# Single and paired changes to a nanobody against a nucleotidyl transferase domain

A lysine on a β-strand near the end of the target chain lay between two loops of the starting nanobody, with a leucine on one and an aspartate on the other. The target was a polymerase nucleotidyl transferase domain-containing protein from Nitrospirota, possibly just one domain of it. All structures and outcomes here came from a computational model and remain unverified by experiment.

Target sequence: MEVKKTIDIQKLIKICRRHKINFLAIFGSYARGDYSEKSDLDLLIRFSEEVDDEITLLDFVGIEQELSEELQVKVDLLTEDSISPYIKKYIMDDLKVIYNEG

Starting nanobody: QVQLVESGGGLVQPGGSLRLSCAASGINARILTMGWYRQAPGKQRELVARSMDSGSTNYADSVKGRFTISRDNDKSTVYLQMNSLKPEDTAVYYCNILYIDYRTGLLELSWGQGTQVTVSS

Co-folded model of the target and the binder:
């Protein structure tokens, strides 16, 4: 069965900006166009320096859950500084930057 | 609304060549990725070749060295040059396009209807 799932990019941007995310990109299957109905939406983000030291694990999980609920897809949220050097090139090859304000 | 038109399929002998075309029309969108997939009877649809807006390309191992994907961004068209064709390449070939529609803001994936490629002696 052909997958016809869409992602509301405007809503994604709005939520991310409310949480002071100044860099947002998509990678993985949604960036490559080979996703299925079970695929996660993989996002790479960076928080503004203003709030970066204040973000807790609970805050981070809360943002991930909000995005998942509002976009109706399981969101997998990664920060730029959490990627291992070994996979960074592969993520960057797929990367589709939505916005970058930093 | 994006519409995809595939062409160039047909019947060819082993060792022959075909060039598939997929033209996208009605685009008012940021195109992220264009690709070719194939599905043989009784098998799952599989990636053949992918062209990303970064310039990166990906190929299935079974077609490396024989198939070449290319794209014409001005015409929103993707091509698949298929050389040294084998009976195992027989399948319906589909193009797809991943894009963000400027009007709706939605990330969408559209598929063509497919074109038959048959490699038989």
């Amino acid at each position: 069965m052909e997958v016809k799932k869409t992602i509301d990019i405007q809503k994604l941007i709005k939520i991310c900006r409310r949480h002071k995310i100044n860099f947002l990109a998509i990678f993985g299957s949604y960036a490559r166009g080979d996703y299925s109905e079970k695929s996660d939406l993989d996002l790479l983000i960076r928080f503004s320096e203003e709030v970066d030291d204040e973000i807790t694990l609970l805050d981070f999980v809360g943002i991930e859950q909000e995005l998942s609920e509002e976009l109706q897809v399981k969101v997998d949220l990664l920060t730029e500084d959490s990627i291992s050097p070994y996979i960074k090139k592969y993520i960057m090859d797929d990367l589709k930057v939505i916005y970058n304000e930093g | 609304q994006v519409q995809l038109v595939e062409s160039g399929g047909g019947l060819v002998q082993p060792g022959g060549s075909l060039r598939l075309s997929c033209a996208a029309s009605g685009i008012n969108a940021r195109i992220l990725t264009m690709g070719w997939y194939r599905q043989a009877p009784g098998k799952q649809r599989e990636l053949v070749a992918r062209s990303m807006d970064s310039g990166s390309t990906n190929y299935a191992d079974s077609v490396k060295g024989r198939f070449t994907i290319s794209r014409d961004n001005d015409k929103s068209t993707v091509y698949l040059q298929m050389n040294s064709l084998k009976p195992e390449d027989t399948a319906v070939y589909y193009c797809n396009i991943l894009y963000i529609d400027y009007r709706t803001g939605l990330l969408e994936l559209s598929w063509g209807q497919g074109t038959q490629v048959t490699v038989s002696s």

Residues are numbered sequentially along each chain, without an antibody numbering scheme. The lysine was target K96, beside the binder's CDR1 and CDR2. The site also took in a loop-and-helix patch at target Y30 to Y35 and the target's N-terminal stretch, along which CDR3 ran. A script made each candidate by changing the best design so far, the incumbent, against which it was then judged.

## L106→V

Predicted binding was weaker with L106→V in CDR3. The leucine had rested against target D8, whereas the shorter valine touched target T6, and framework Y37 gained a hydrogen bond to the backbone of target G33. The new contacts apparently did not make up for leucine's reach, and L106 stayed.

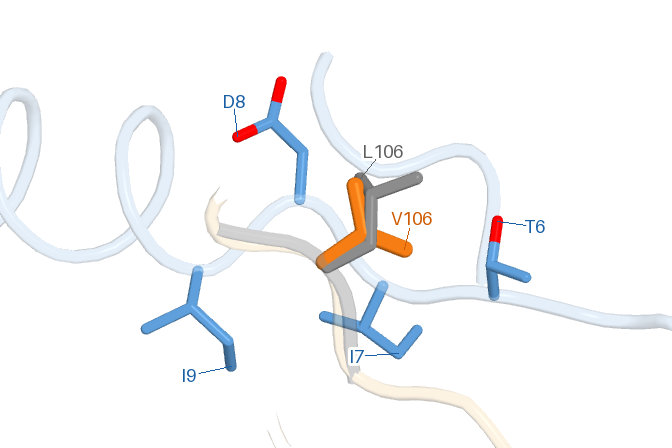
L106→V beside target T6, I7, D8 and I9, with the old side chain in gray, the new one in orange and target residues in blue. These views use one predicted model apiece and draw its polar contacts as dashes; a bond that most other predictions lack is treated as absent in the text.

## L98→E and T104→Q

The candidate carrying L98→E and T104→Q, both in CDR3, scored far below the incumbent, and the model could not place it reliably. L98 had lain against target A31 and G33, while T104 only grazed target Q10. A carboxylate would be costly to bury against alanine and glycine, which makes E98 the likelier cause, although neither change was tested alone. Both were dropped.

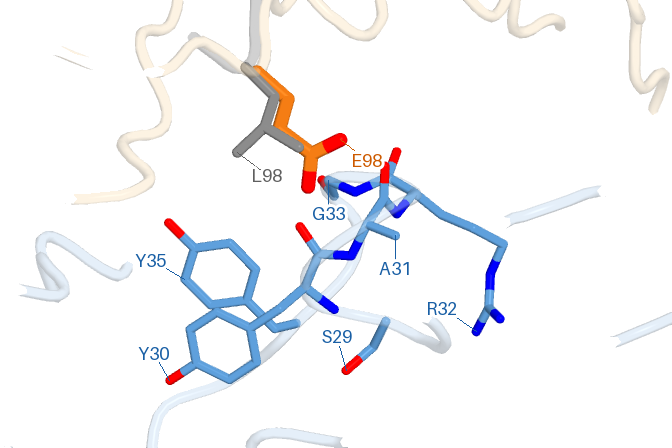
L98→E near target Y30, A31, R32 and G33, with the variant laid onto the incumbent's pose.

## L107→V

L107→V in CDR3 was predicted to be strongly deleterious, leaving no dependable binding pose. L107 had formed a main-chain hydrogen bond with target I7 and nestled among target I7, I9 and Y30. Valine is also hydrophobic, but it was probably too short to fill that cluster. Leucine was retained.

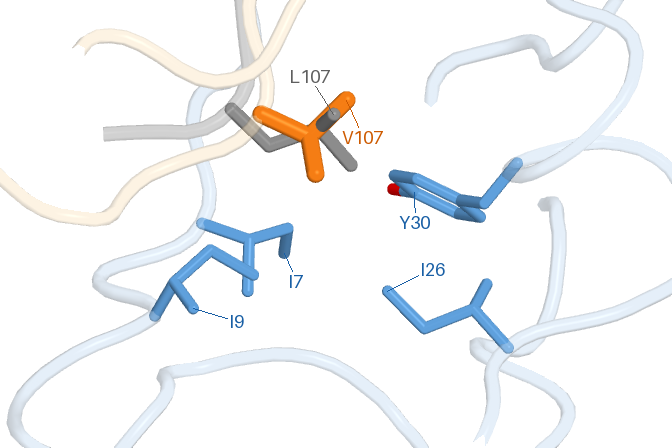
L107→V overlaid on the incumbent's pose, among target I7, I9, I26 and Y30.

## T33→V

With T33→V in CDR1, predicted binding was stronger. Threonine had hydrogen-bonded to the backbone of target A31 and leaned against target R32; valine kept only the latter contact. The two side chains are nearly the same shape, so a methyl group may have suited the aliphatic stem of the arginine better than a hydroxyl did, even at the price of a hydrogen bond. This candidate became the incumbent.

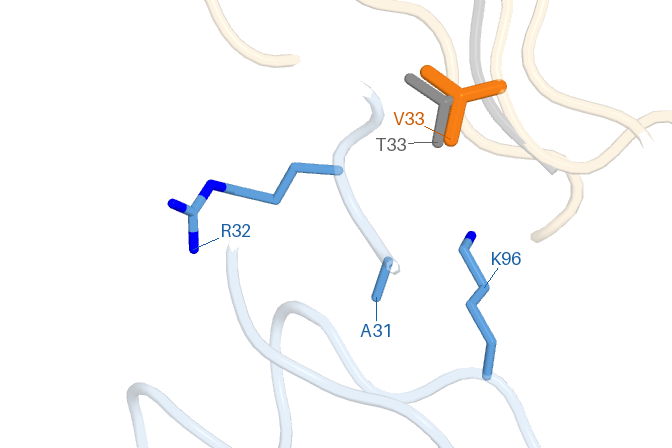
T33→V with target A31, R32 and K96.

## L32→M and L109→V

Together, L32→M in CDR1 and L109→V in CDR3 made predicted binding much weaker, and the complex became uncertain. Binder L32 had pressed against target K96, and L109 against target G33 and Y35. Methionine is more flexible than leucine and valine is shorter, so either could have loosened the fit. The pair did not reveal which mattered, and both leucines remained.

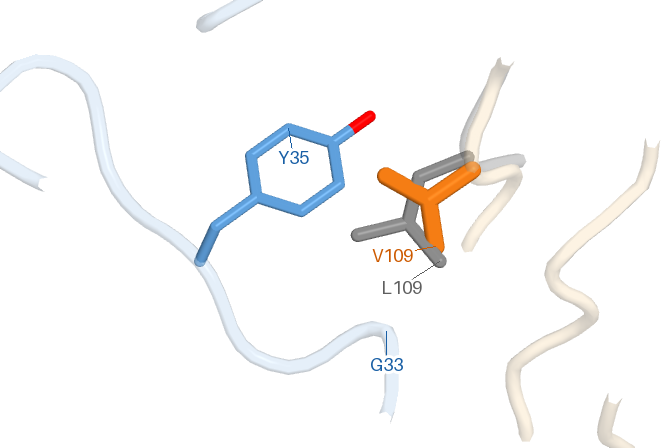
L109→V next to target G33 and Y35.

## L109→Y

On its own, L109→Y scored far below the incumbent and was discarded. No trustworthy pose emerged to show what replaced the leucine's contacts with target G33 and Y35. Packing against a glycine brings a side chain close to the backbone, where there may have been too little room for a rigid ring.

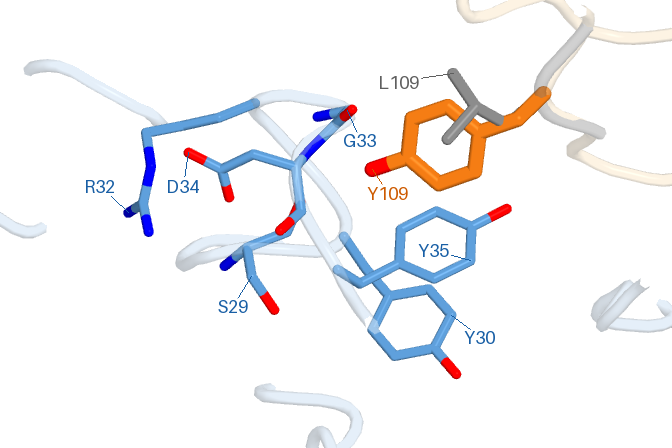
L109→Y superimposed on the incumbent's pose, near target Y30, R32, G33, D34 and Y35.

## R50→K

Predicted binding fell sharply with R50→K in CDR2, and the model lost confidence in the complex. R50 had made a salt bridge with target D34 and lain against target R32 despite their like charges. Flat guanidinium groups can stack on one another, which lysine's ammonium group cannot do, so preserving the charge may not have been enough. R50 stayed.

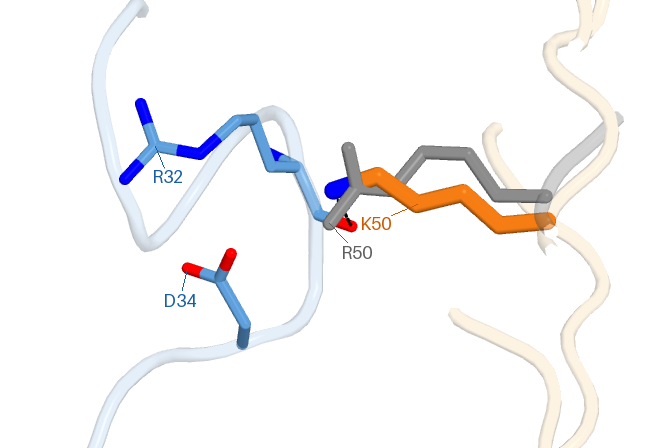
R50→K with target R32 and D34.

## R30→V

The CDR1 change R30→V was predicted to be highly deleterious, with no well-defined pose. Binder R30 had reached out to hydrogen-bond with the backbone of target V97. Valine has neither the length nor a side-chain donor for that bond, a plausible reason for the loss. The incumbent was unchanged.

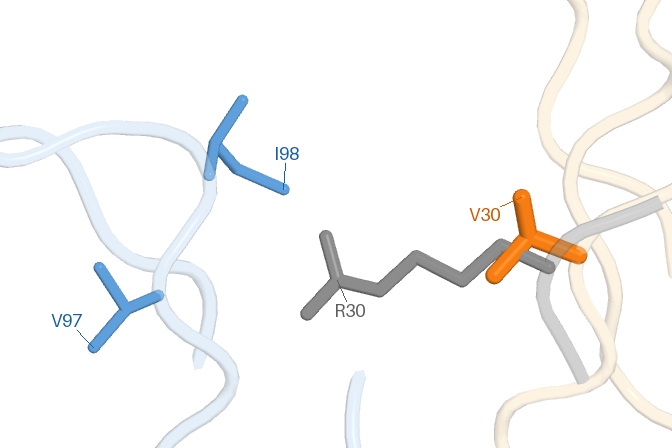
R30→V beside target V97 and I98.

## G105→Q

G105→Q in CDR3 scored above the incumbent. The main-chain hydrogen bond from this position to target I9 survived, and the new side chain settled against target Q10. Glutamine seems to have added contact surface at an exposed polar edge without disturbing the backbone pairing. It was carried forward alongside V33.

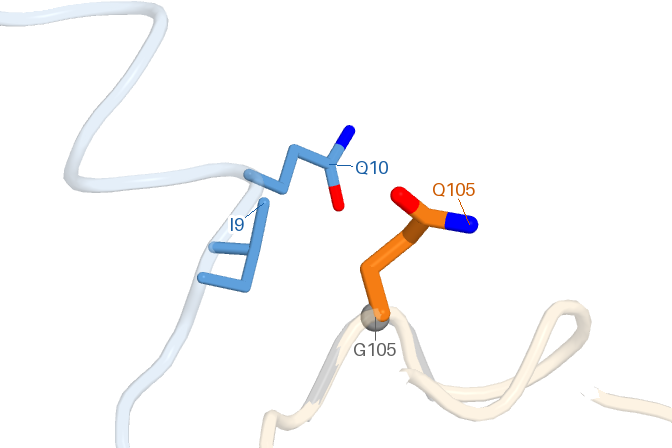
G105→Q with target I9 and Q10.

## L109→Y

Introduced into the design with V33 and Q105, L109→Y again gave much weaker predicted binding and an unresolved pose. The added contact elsewhere in CDR3 did not rescue it, consistent with a local misfit where leucine met target G33 and Y35. L109 was kept.

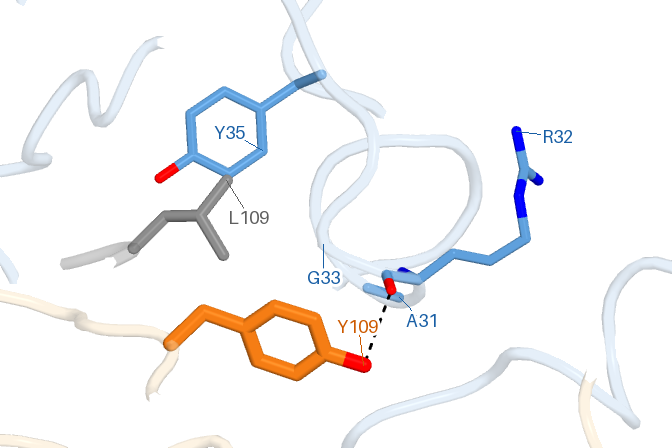
L109→Y near target A31, R32, G33 and Y35.

## V33→E and Q105→R

Combining V33→E in CDR1 with Q105→R in CDR3 was predicted to be severely deleterious, and no reliable complex was obtained. V33 had rested on target R32, while Q105 had engaged target I9 and Q10. Glutamate might seem a natural partner for arginine, but it could have put a charge where nonpolar packing was preferred. R105, meanwhile, may have met repulsion from target K11 and K14. The effects could not be separated, and neither change was adopted.

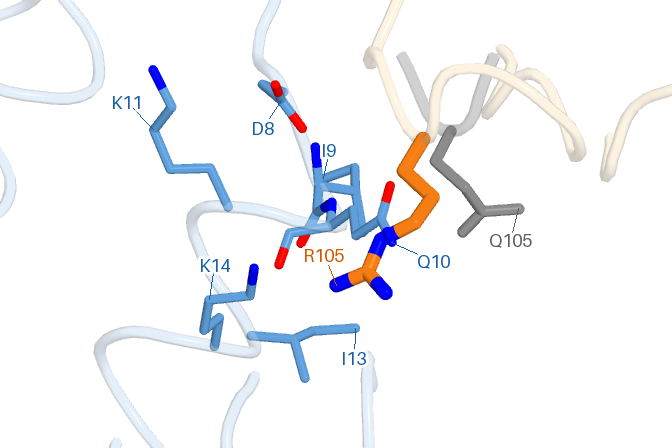
Q105→R laid onto the incumbent's pose, near target I9, Q10, K11 and K14.

## R50→K

In the current incumbent, R50→K also scored far lower, though this time the pose could be interpreted. Lysine kept the salt bridge with target D34 and remained near the positive charge of target R32. However, it lost arginine's packing against that residue and the hydrogen bond to its backbone, and binder N96 lost a hydrogen bond to the backbone of target G33. Lysine thus appeared to retain the repulsion without the compensating contacts, and it was rejected.

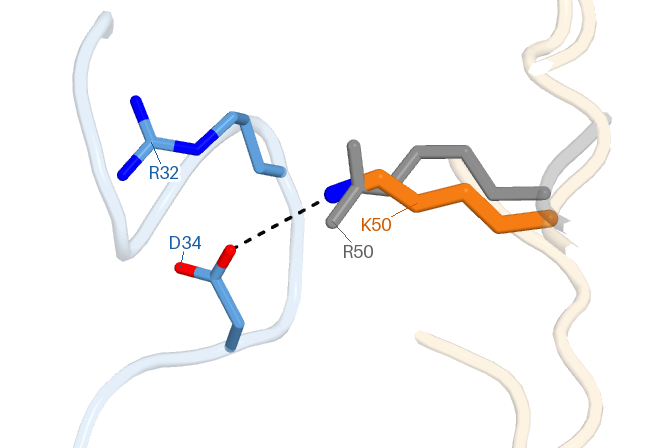
R50→K shown against target R32 and D34.

## S56→R

S56→R in CDR2 was predicted to be neutral. Serine had made no persistent contact, and arginine only brushed target D93, without a salt bridge. Binder L32 regained a backbone hydrogen bond to target K96 that had been present at the start, but this brought no clear benefit. The incumbent kept S56.

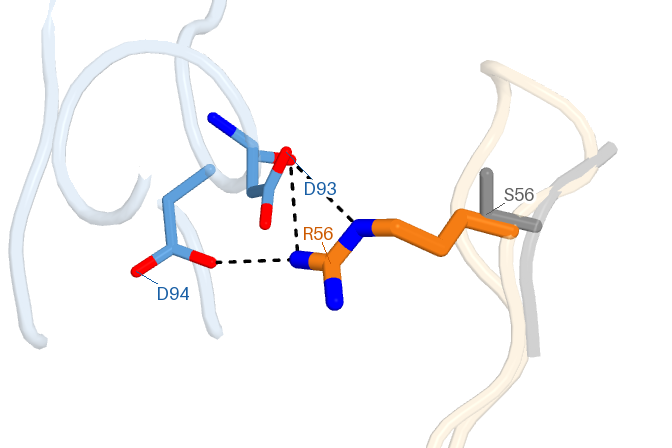
S56→R near target D93 and D94.

## M52→D

Predicted binding grew stronger with M52→D in CDR2. Methionine had scarcely met target K96, whereas aspartate sat against it and formed a salt bridge. Neighboring D53 gave up its own salt bridge to that lysine, and R50 lost its hydrogen bond to the backbone of target R32. The ion pair had therefore moved, and position 52 may simply have offered a polar group a better approach to the lysine. D52 joined the incumbent.

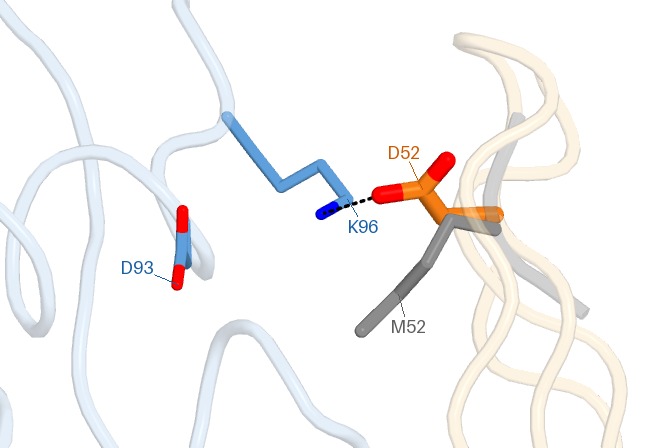
M52→D with target D93 and K96.

## L107→G

L107→G fell far below the incumbent and could not be positioned with confidence. Glycine could in principle keep the main-chain hydrogen bond to target I7, but it removed the side chain that had covered target I7 and I9 and made the loop more flexible. Taken with the valine result, this suggested a need for leucine's hydrophobic reach. L107 remained.

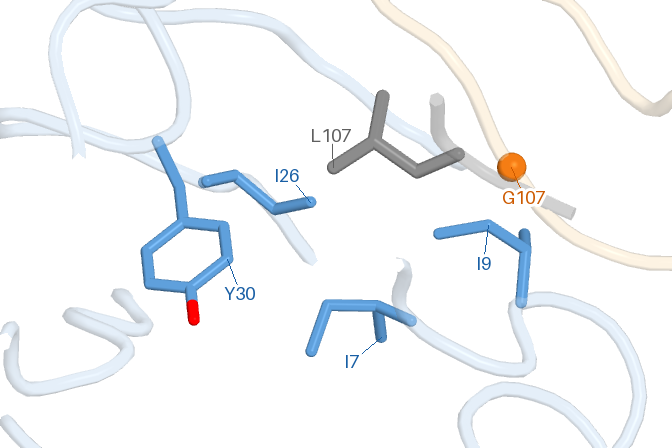
L107→G placed on the incumbent's pose, among target I7, I9, I26 and Y30.

## D52→H and S56→R

The CDR2 pair D52→H and S56→R was predicted to be beneficial and became the incumbent. Histidine replaced aspartate's packing and salt bridge with a hydrogen bond to target K96. R56 now lay against target D93 and formed a salt bridge with it, despite the nearby positive charge of target K89. R50 recovered its hydrogen bond to the backbone of target R32, and D53 came to rest against target K96.

S56→R had been neutral beside M52, so its value may have depended on its neighbor. H52 was never tested alone, however, and the gain can be assigned only to the pair.

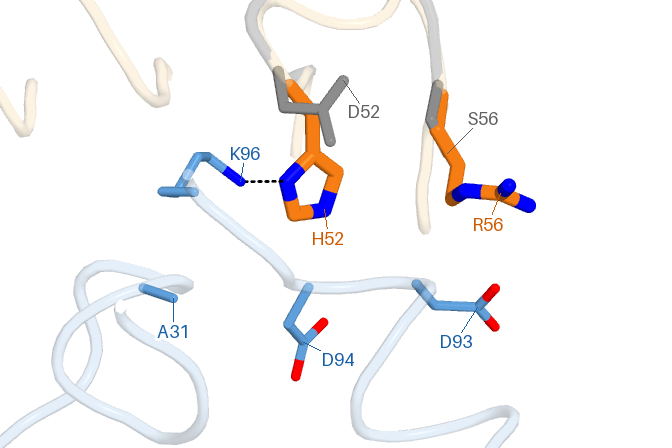
D52→H and S56→R with target A31, D93, D94 and K96.

## R30→M

With R30→M in CDR1, predicted binding was weaker, and the change was not kept. Methionine lost the hydrogen bond to the backbone of target V97 and found no lasting contact in its place. Binder D53 also slipped off target K96, although framework Y37 gained contact with target D34. The drop was milder than with valine in an earlier incumbent, but both results pointed to a need for a hydrogen-bond donor at the end of a long side chain.

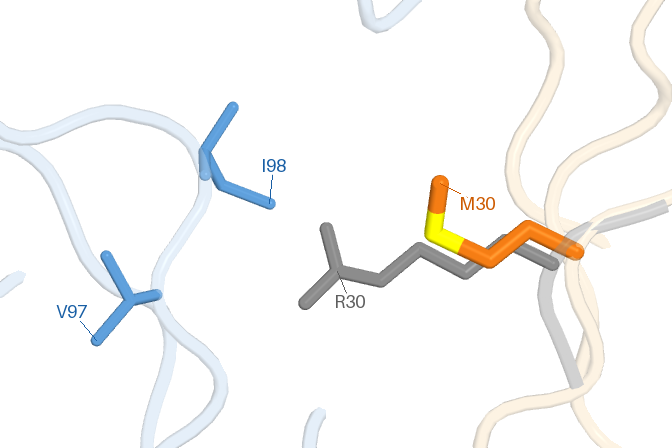
R30→M beside target V97 and I98.

## The final design and what the target favors

The best design was the one obtained with D52→H and S56→R. It differed from the start by T33→V, M52→H, S56→R and G105→Q, scored far above it and had a confidently modelled interface.

Final nanobody: QVQLVESGGGLVQPGGSLRLSCAASGINARILVMGWYRQAPGKQRELVARSHDSGRTNYADSVKGRFTISRDNDKSTVYLQMNSLKPEDTAVYYCNILYIDYRTQLLELSWGQGTQVTVSS

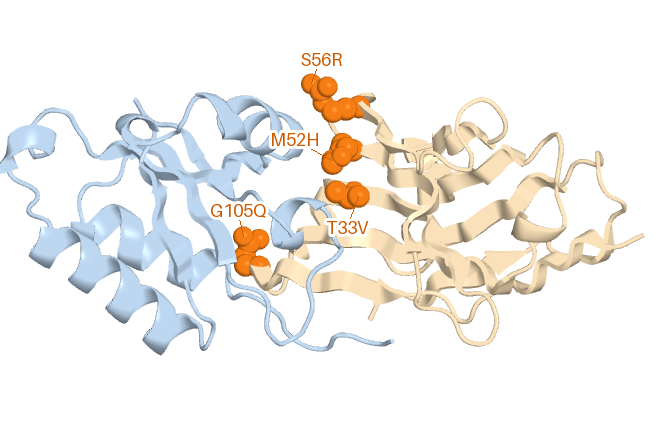
The final complex, with the target in pale blue, the binder in pale orange and the side chains that differ from the start as orange spheres.

The predictions favored a CDR3 that paired its backbone with target I7 and I9 and presented leucines to the surrounding surface: L107 against those isoleucines, L109 against target G33 and Y35, and L106 against target D8. Glutamine at 105 added a useful contact with target Q10. L98, over target A31 and G33, and L32, against target K96, were also worth keeping, though each was changed only as part of a pair.

In CDR1 and CDR2, the model preferred arginine at 30 to reach the backbone of target V97, arginine at 50 to engage both target R32 and D34, and a small nonpolar valine at 33. Target K96 was best served by a polar partner at 52, either aspartate or, better still, histidine accompanied by R56 reaching target D93.

The changes to avoid, according to these predictions, were shortening L106 or L107, placing tyrosine at 109, removing the donor at 30 and substituting lysine at 50. New charges at 33, 98 and 105 were also suspect, although that evidence came only from paired changes.